Interviewer: The target is a Clan AA aspartic protease from Alphaproteobacteria, possibly just one domain of it: MGVFRQALRLSNMARPEIEAIDAKALVDSGALELCIPKHLAIQLKLETVEQREITTADGAKHLVDYVGPVRVEMFGRKAITGALVVGDEVLLGAVPMETMDVLIDPRRMQVIPNPDNPNVPAAIVKGAR

The starting nanobody, numbered sequentially, is: QVQLQESGGGLVQPGGSLRLSCAASGRTSNILAMSWFRQAPGKEREFVAVAVVKPDETFYADSVQGRFTVSRDDAKNTVYLQMNSLKPEDTAVYYCAIERIITPTYTEEYWGQGTQVTVSS

Designer: All structures and binding effects here come from computation rather than measurement.

Interviewer: The first design makes T105D and T107S in the binder's CDR3. T105 rests on the target's G76, while T107 packs against its K78 and hydrogen-bonds to it. What happens?

Designer: Predicted binding stays about level, so the start remains the baseline. D105 only grazes G76, and S107 keeps the hydrogen bond, suggesting that threonine's extra methyl is dispensable there.

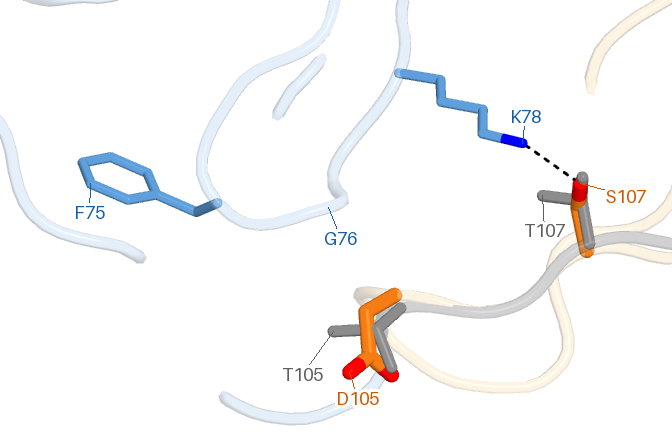
T107S and T105D near target F75, G76 and K78, with old side chains gray, new ones orange and target residues blue. Each close-up shows one of several predicted models, with close polar atoms joined by dashes; the text follows the consensus of the predictions, so the two can differ.

Interviewer: Next come N30G in CDR1, plus P104V and E109Q in CDR3. N30 touches target V120, P104 touches target N119, and E109 has no stable partner.

Designer: These changes are expected to hurt. V104 adds a backbone hydrogen bond with N119, but G30 gives up V120, and T105 leaves G76. The lost packing may outweigh the new bond.

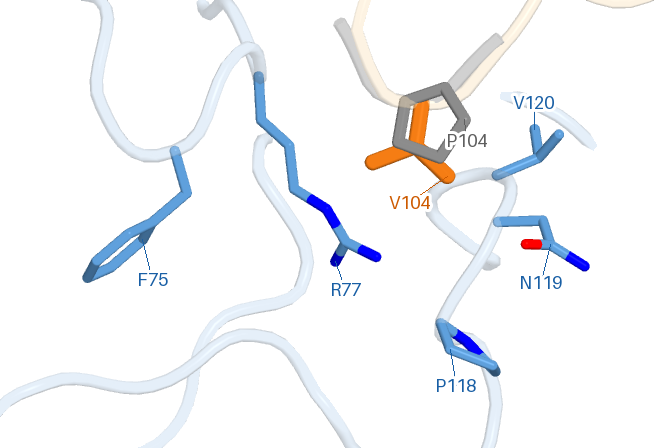
P104V beside target R77, P118 and N119.

Interviewer: What about I31V, K54V and F59Y? I31 brushes target I124. In CDR2, K54 packs on target A123 and makes a backbone hydrogen bond to T99, while F59 lies against target V49, G68, P69, T81 and G82.

Designer: Together they are expected to hurt. V31 still brushes I124, and V54 keeps the backbone bond while adding I124. Y59 hydrogen-bonds to G82's backbone but loses T81. Its hydroxyl may disturb the ring's fit, though the lost lysine could also matter.

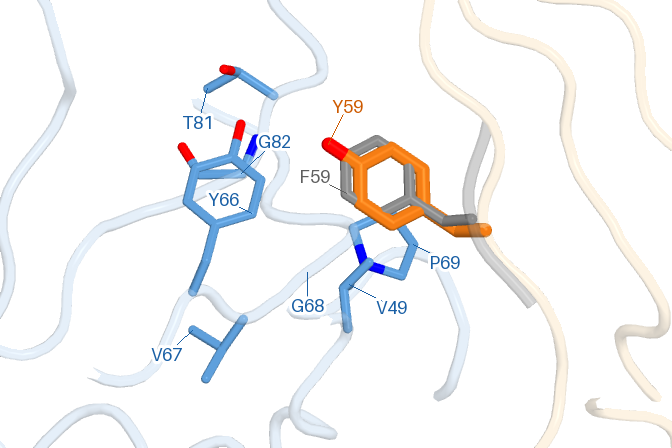
F59Y among target V49, G68, P69, T81 and G82.

Interviewer: Suppose F59L replaces that ring, and T105R replaces the threonine on target G76?

Designer: That is expected to hurt badly. No reliable binding arrangement emerges, so there are no new contacts to read. Leucine may be unable to cover the ring's broad patch, but the arginine could contribute.

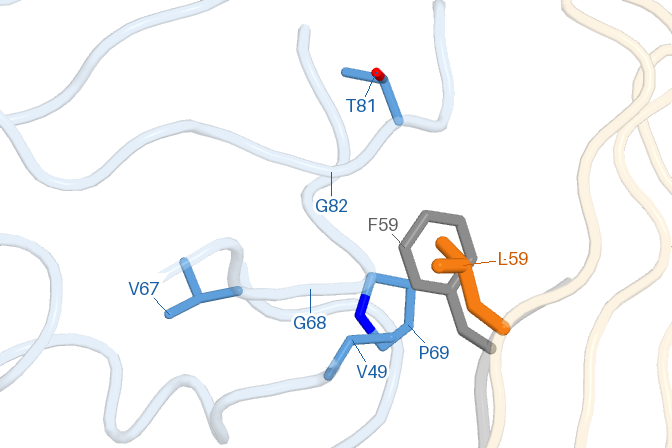
F59L near target V49, G68, P69 and T81.

Interviewer: Now K54I and T105M, at the binder's contacts with target T99 and A123, and with G76.

Designer: The pair is expected to hurt. I54 packs against target A123, I124 and G127 but loses the bond to T99, and M105 only skims F75 and G76. Extra hydrophobic bulk apparently doesn't compensate.

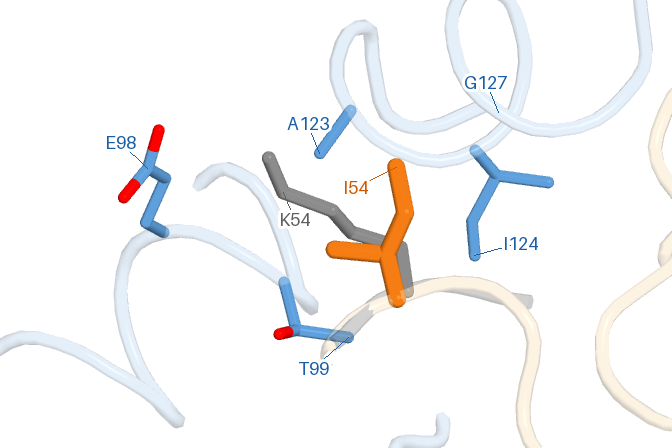
K54I near target T99, A123, I124 and G127.

Interviewer: Another design pairs F59L, on the patch around target P69, with I101L in CDR3. I101 sits against target V120 and I124.

Designer: It is expected to hurt severely, and again the complex can't be modelled with confidence. F59L is common to both such cases, making the missing ring the likelier cause.

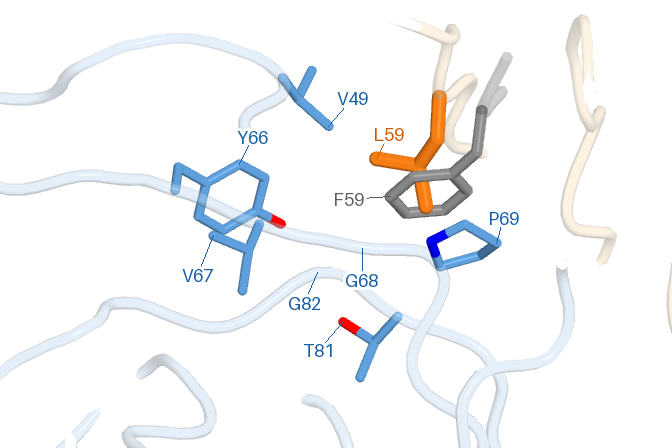
F59L beside target Y66, G68, P69 and G82.

Interviewer: And N30R with F59D, putting charges where the binder meets target V120 and the P69 patch?

Designer: They are expected to hurt greatly, leaving no trustworthy placement. Aspartate is short and costly to strip of water, so it probably suits this largely nonpolar patch poorly. The arginine's share is unknown.

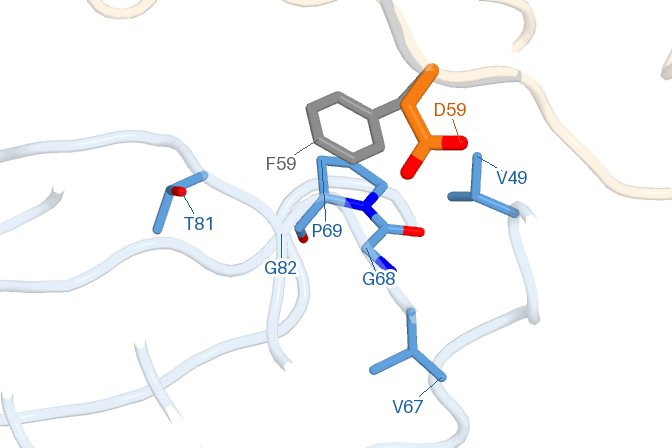
F59D, laid onto the baseline's pose, near target V49, P69 and T81.

Interviewer: Then there's V52I with F59I. V52, in CDR2, leans on target I80, and F59 spans the surface from target V49 to G82.

Designer: This combination is expected to hurt. I52 retains I80, but I59 reaches only G68 and P69, and binder D62 slips off target E47. A branched side chain seems a poor substitute for a flat ring.

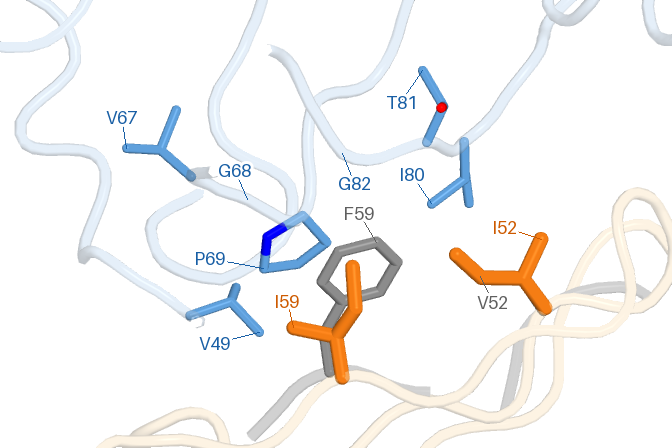
F59I and V52I near target G68, P69 and I80.

Interviewer: How do P104V and T105D fare together, replacing the residues on target N119 and G76?

Designer: They are expected to make little difference. V104 packs against target R77 and N119 and forms backbone hydrogen bonds with both, while D105 hardly reaches F75 and G76. Unlike proline, valine has a backbone NH to donate, yet the extra bonding brings no clear gain.

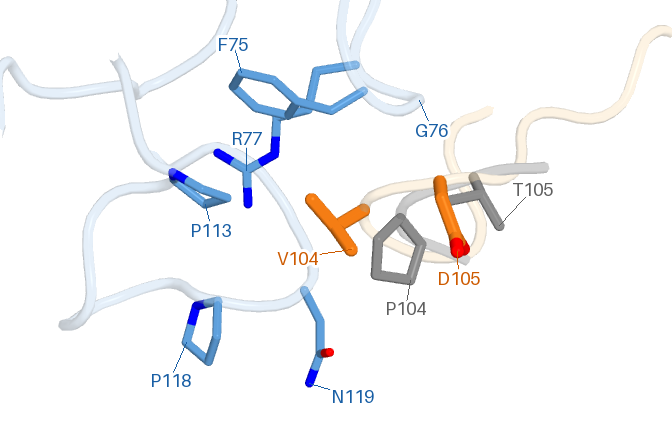
P104V and T105D near target G76, R77 and N119.

Interviewer: And P104V with I101L, altering the contacts with target N119, V120 and I124?

Designer: Those are expected to hurt. V104 bonds to N119's backbone and packs on R77 and P118 too. L101 keeps I124 but trades V120 for P121, and T105 loses G76. Since P104V was tolerated beside T105D, leucine's shape is a plausible culprit.

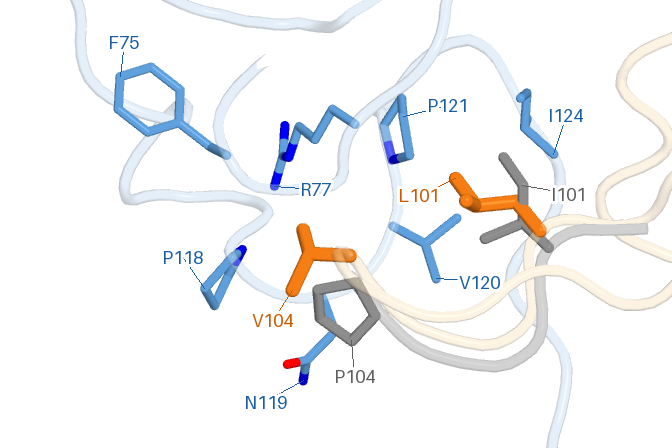
P104V and I101L near target N119, V120, P121 and I124.

Interviewer: In CDR2, V53 touches target G127, and E57 packs against target Y66 and hydrogen-bonds to it. What do V53T and E57M do?

Designer: The predicted effect is roughly neutral. T53 has no lasting contact, and M57 keeps only the packing on Y66, while binder P104 gains a backbone bond with target R77. Neither lost interaction looks essential.

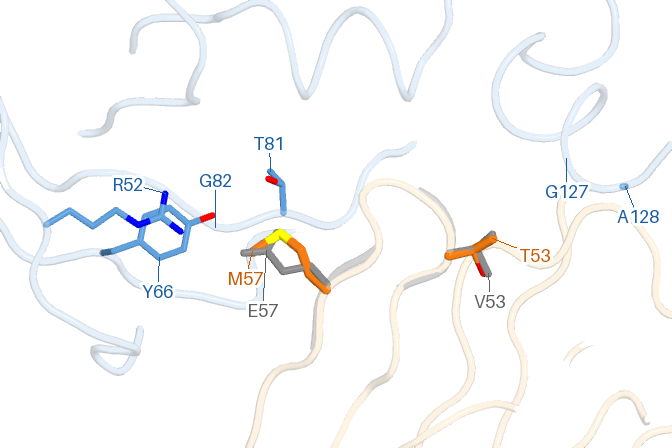
E57M and V53T near target R52, Y66 and G127.

Interviewer: Consider P55R, F59M and T105K. P55, in CDR2, meets the target's helical V95, F59 covers the P69 patch, and T105 touches G76.

Designer: The set is expected to hurt, and the binder shifts. R55 keeps V95 and forms a salt bridge with target E33, but sits near the similarly charged target R52. M59 loses V49 and G68, and K105 moves to P113. Binder V50 also leaves target M13 and P69, so the blame is hard to divide.

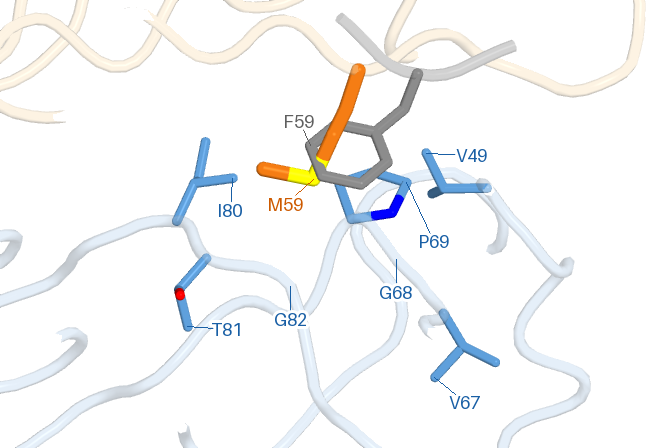
F59M near target V49, P69, T81 and G82.

Interviewer: What if F59N and I101V shrink the side chains on target P69 and on V120 and I124?

Designer: That is expected to hurt a great deal, with no dependable model of the complex. Small, polar asparagine probably cannot supply the ring's packing, though valine may add to the loss.

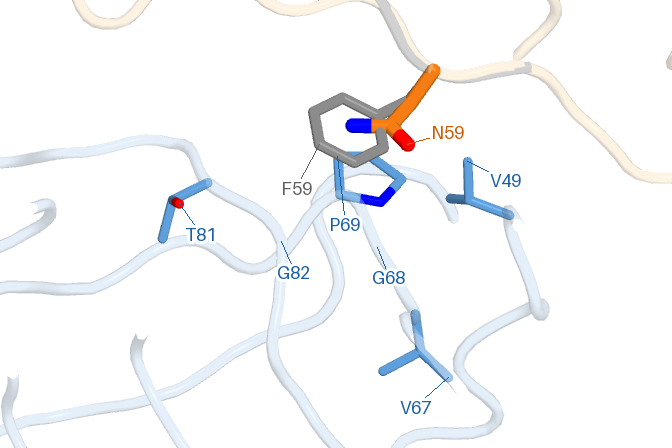
F59N, laid onto the baseline's pose, near target G68, P69 and T81.

Interviewer: Next are V52L, at the contact with target I80, and K54H, at target T99 and A123.

Designer: Binding is expected to hold about steady, so the baseline is still the start. L52 stays on I80. H54 keeps the backbone bond, adds another hydrogen bond to T99 and packs against E98, T99 and A123, while binder F59 gains target Y66. A polar side chain may suit position 54 better than valine or isoleucine.

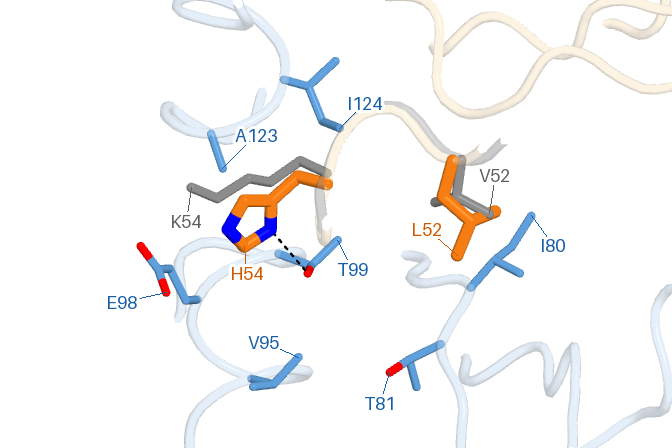
K54H and V52L near target I80, E98, T99 and A123.

Interviewer: What about I102L and Y106D in CDR3? Neither original residue touches the target consistently.

Designer: They are expected to help, and this design becomes the baseline. Neither new residue makes a stable contact, although binder P104 gains a backbone bond with target R77 and T105 leaves G76. The contacts don't explain the gain; the loop's preferred shape may have changed.

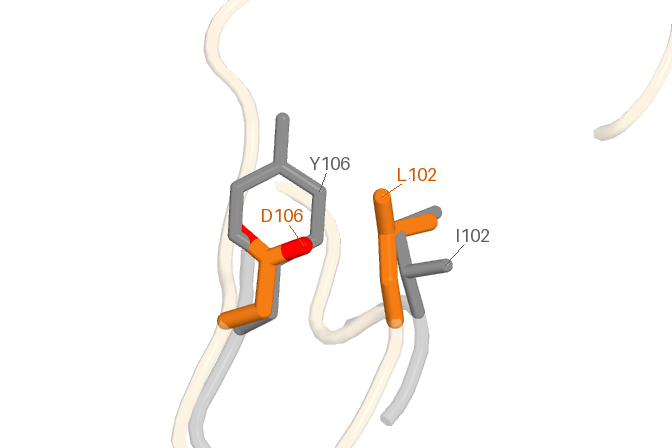
I102L and Y106D, with no target residue close enough to be drawn.

Interviewer: On that baseline come S29P and L32V in CDR1. S29 just brushes target K126, and L32 packs against target I80.

Designer: These are expected to help, and both are carried forward. The binder shifts: V32 moves to target I124, and binder A33 takes over I80. Binder E99 gains target M13, and I101 gains R77, while D62 releases E47 and P104 loses its bond to R77. P29 has no regular partner. Proline may stiffen the loop, or the smaller valine may allow a better fit.

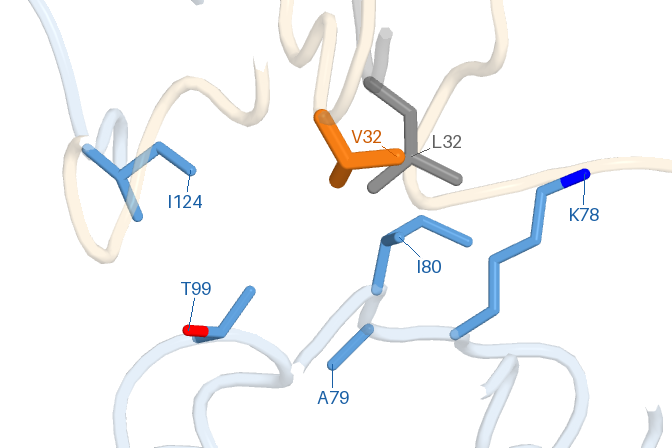
L32V near target K78, I80 and I124.

Interviewer: Now V52T, I101M and T107S. V52 rests on target I80. In this baseline, I101 packs on target R77 and P121 and shares a backbone hydrogen bond with K78, while T107 has no firm contact.

Designer: The trio is expected to help and becomes the baseline. T52 keeps I80, and S107 remains free. M101 retains R77 and the K78 bond but exchanges P121 for the helical M100, and binder P55 gains target T81. Flexible methionine may reach a better hydrophobic partner, but no change is tested alone.

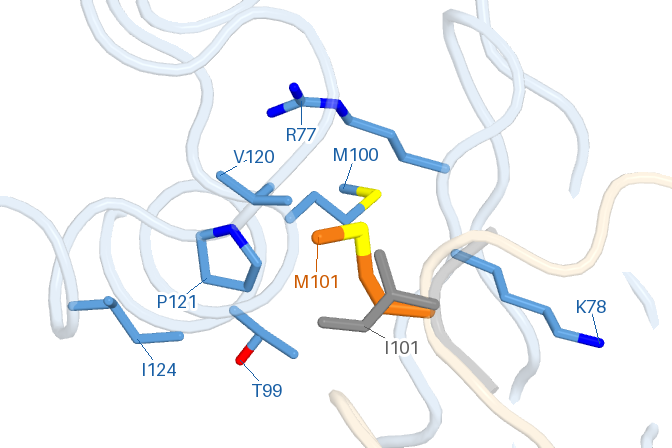
I101M near target R77, K78, M100 and P121.

Interviewer: Which design is best overall?

Designer: That last one, combining S29P, L32V, V52T, I101M, I102L, Y106D and T107S. It is predicted to bind far better than the start, with a confidently modelled interface: QVQLQESGGGLVQPGGSLRLSCAASGRTPNIVAMSWFRQAPGKEREFVAVATVKPDETFYADSVQGRFTVSRDDAKNTVYLQMNSLKPEDTAVYYCAIERMLTPTDSEEYWGQGTQVTVSS

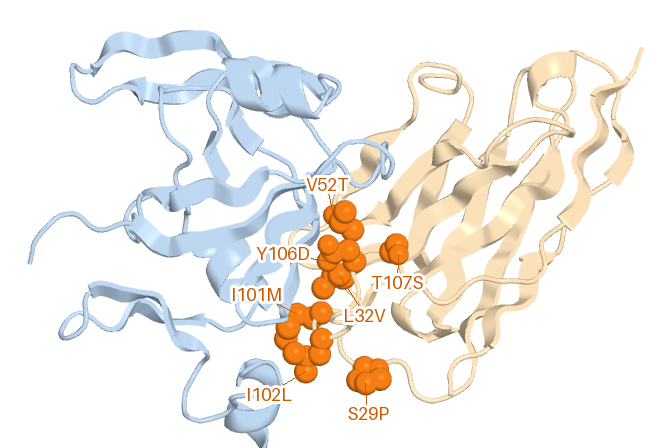
The final complex, with the target pale blue, the binder pale orange and side chains that differ from the start as orange spheres.

Interviewer: So what does this target want from a binder?

Designer: The predictions favor phenylalanine at binder position 59, spread over target V49, Y66, G68, P69, T81 and G82. Around it, binder F47 and V50 provide hydrophobic cover for target A14 and M13, while A33 and T52 meet I80. Position 52 seems to accept several modest, uncharged side chains.

In CDR3, they favor hydrophobic M101 against target R77 and M100, with its backbone bonded to K78, and L102 against R77 and V120. Acidic residues complement the target's basic ones in the final model: binder E99 pairs with R71 and K78, E109 with R71, and E57 with R52. Position 54 appears to prefer lysine or histidine, keeping its backbone bond to target T99.

Above all, the predictions argue against replacing F59, even with tyrosine, and more tentatively against valine or isoleucine at 54 and leucine at 101. Those changes always came with others, so these lessons remain inferences.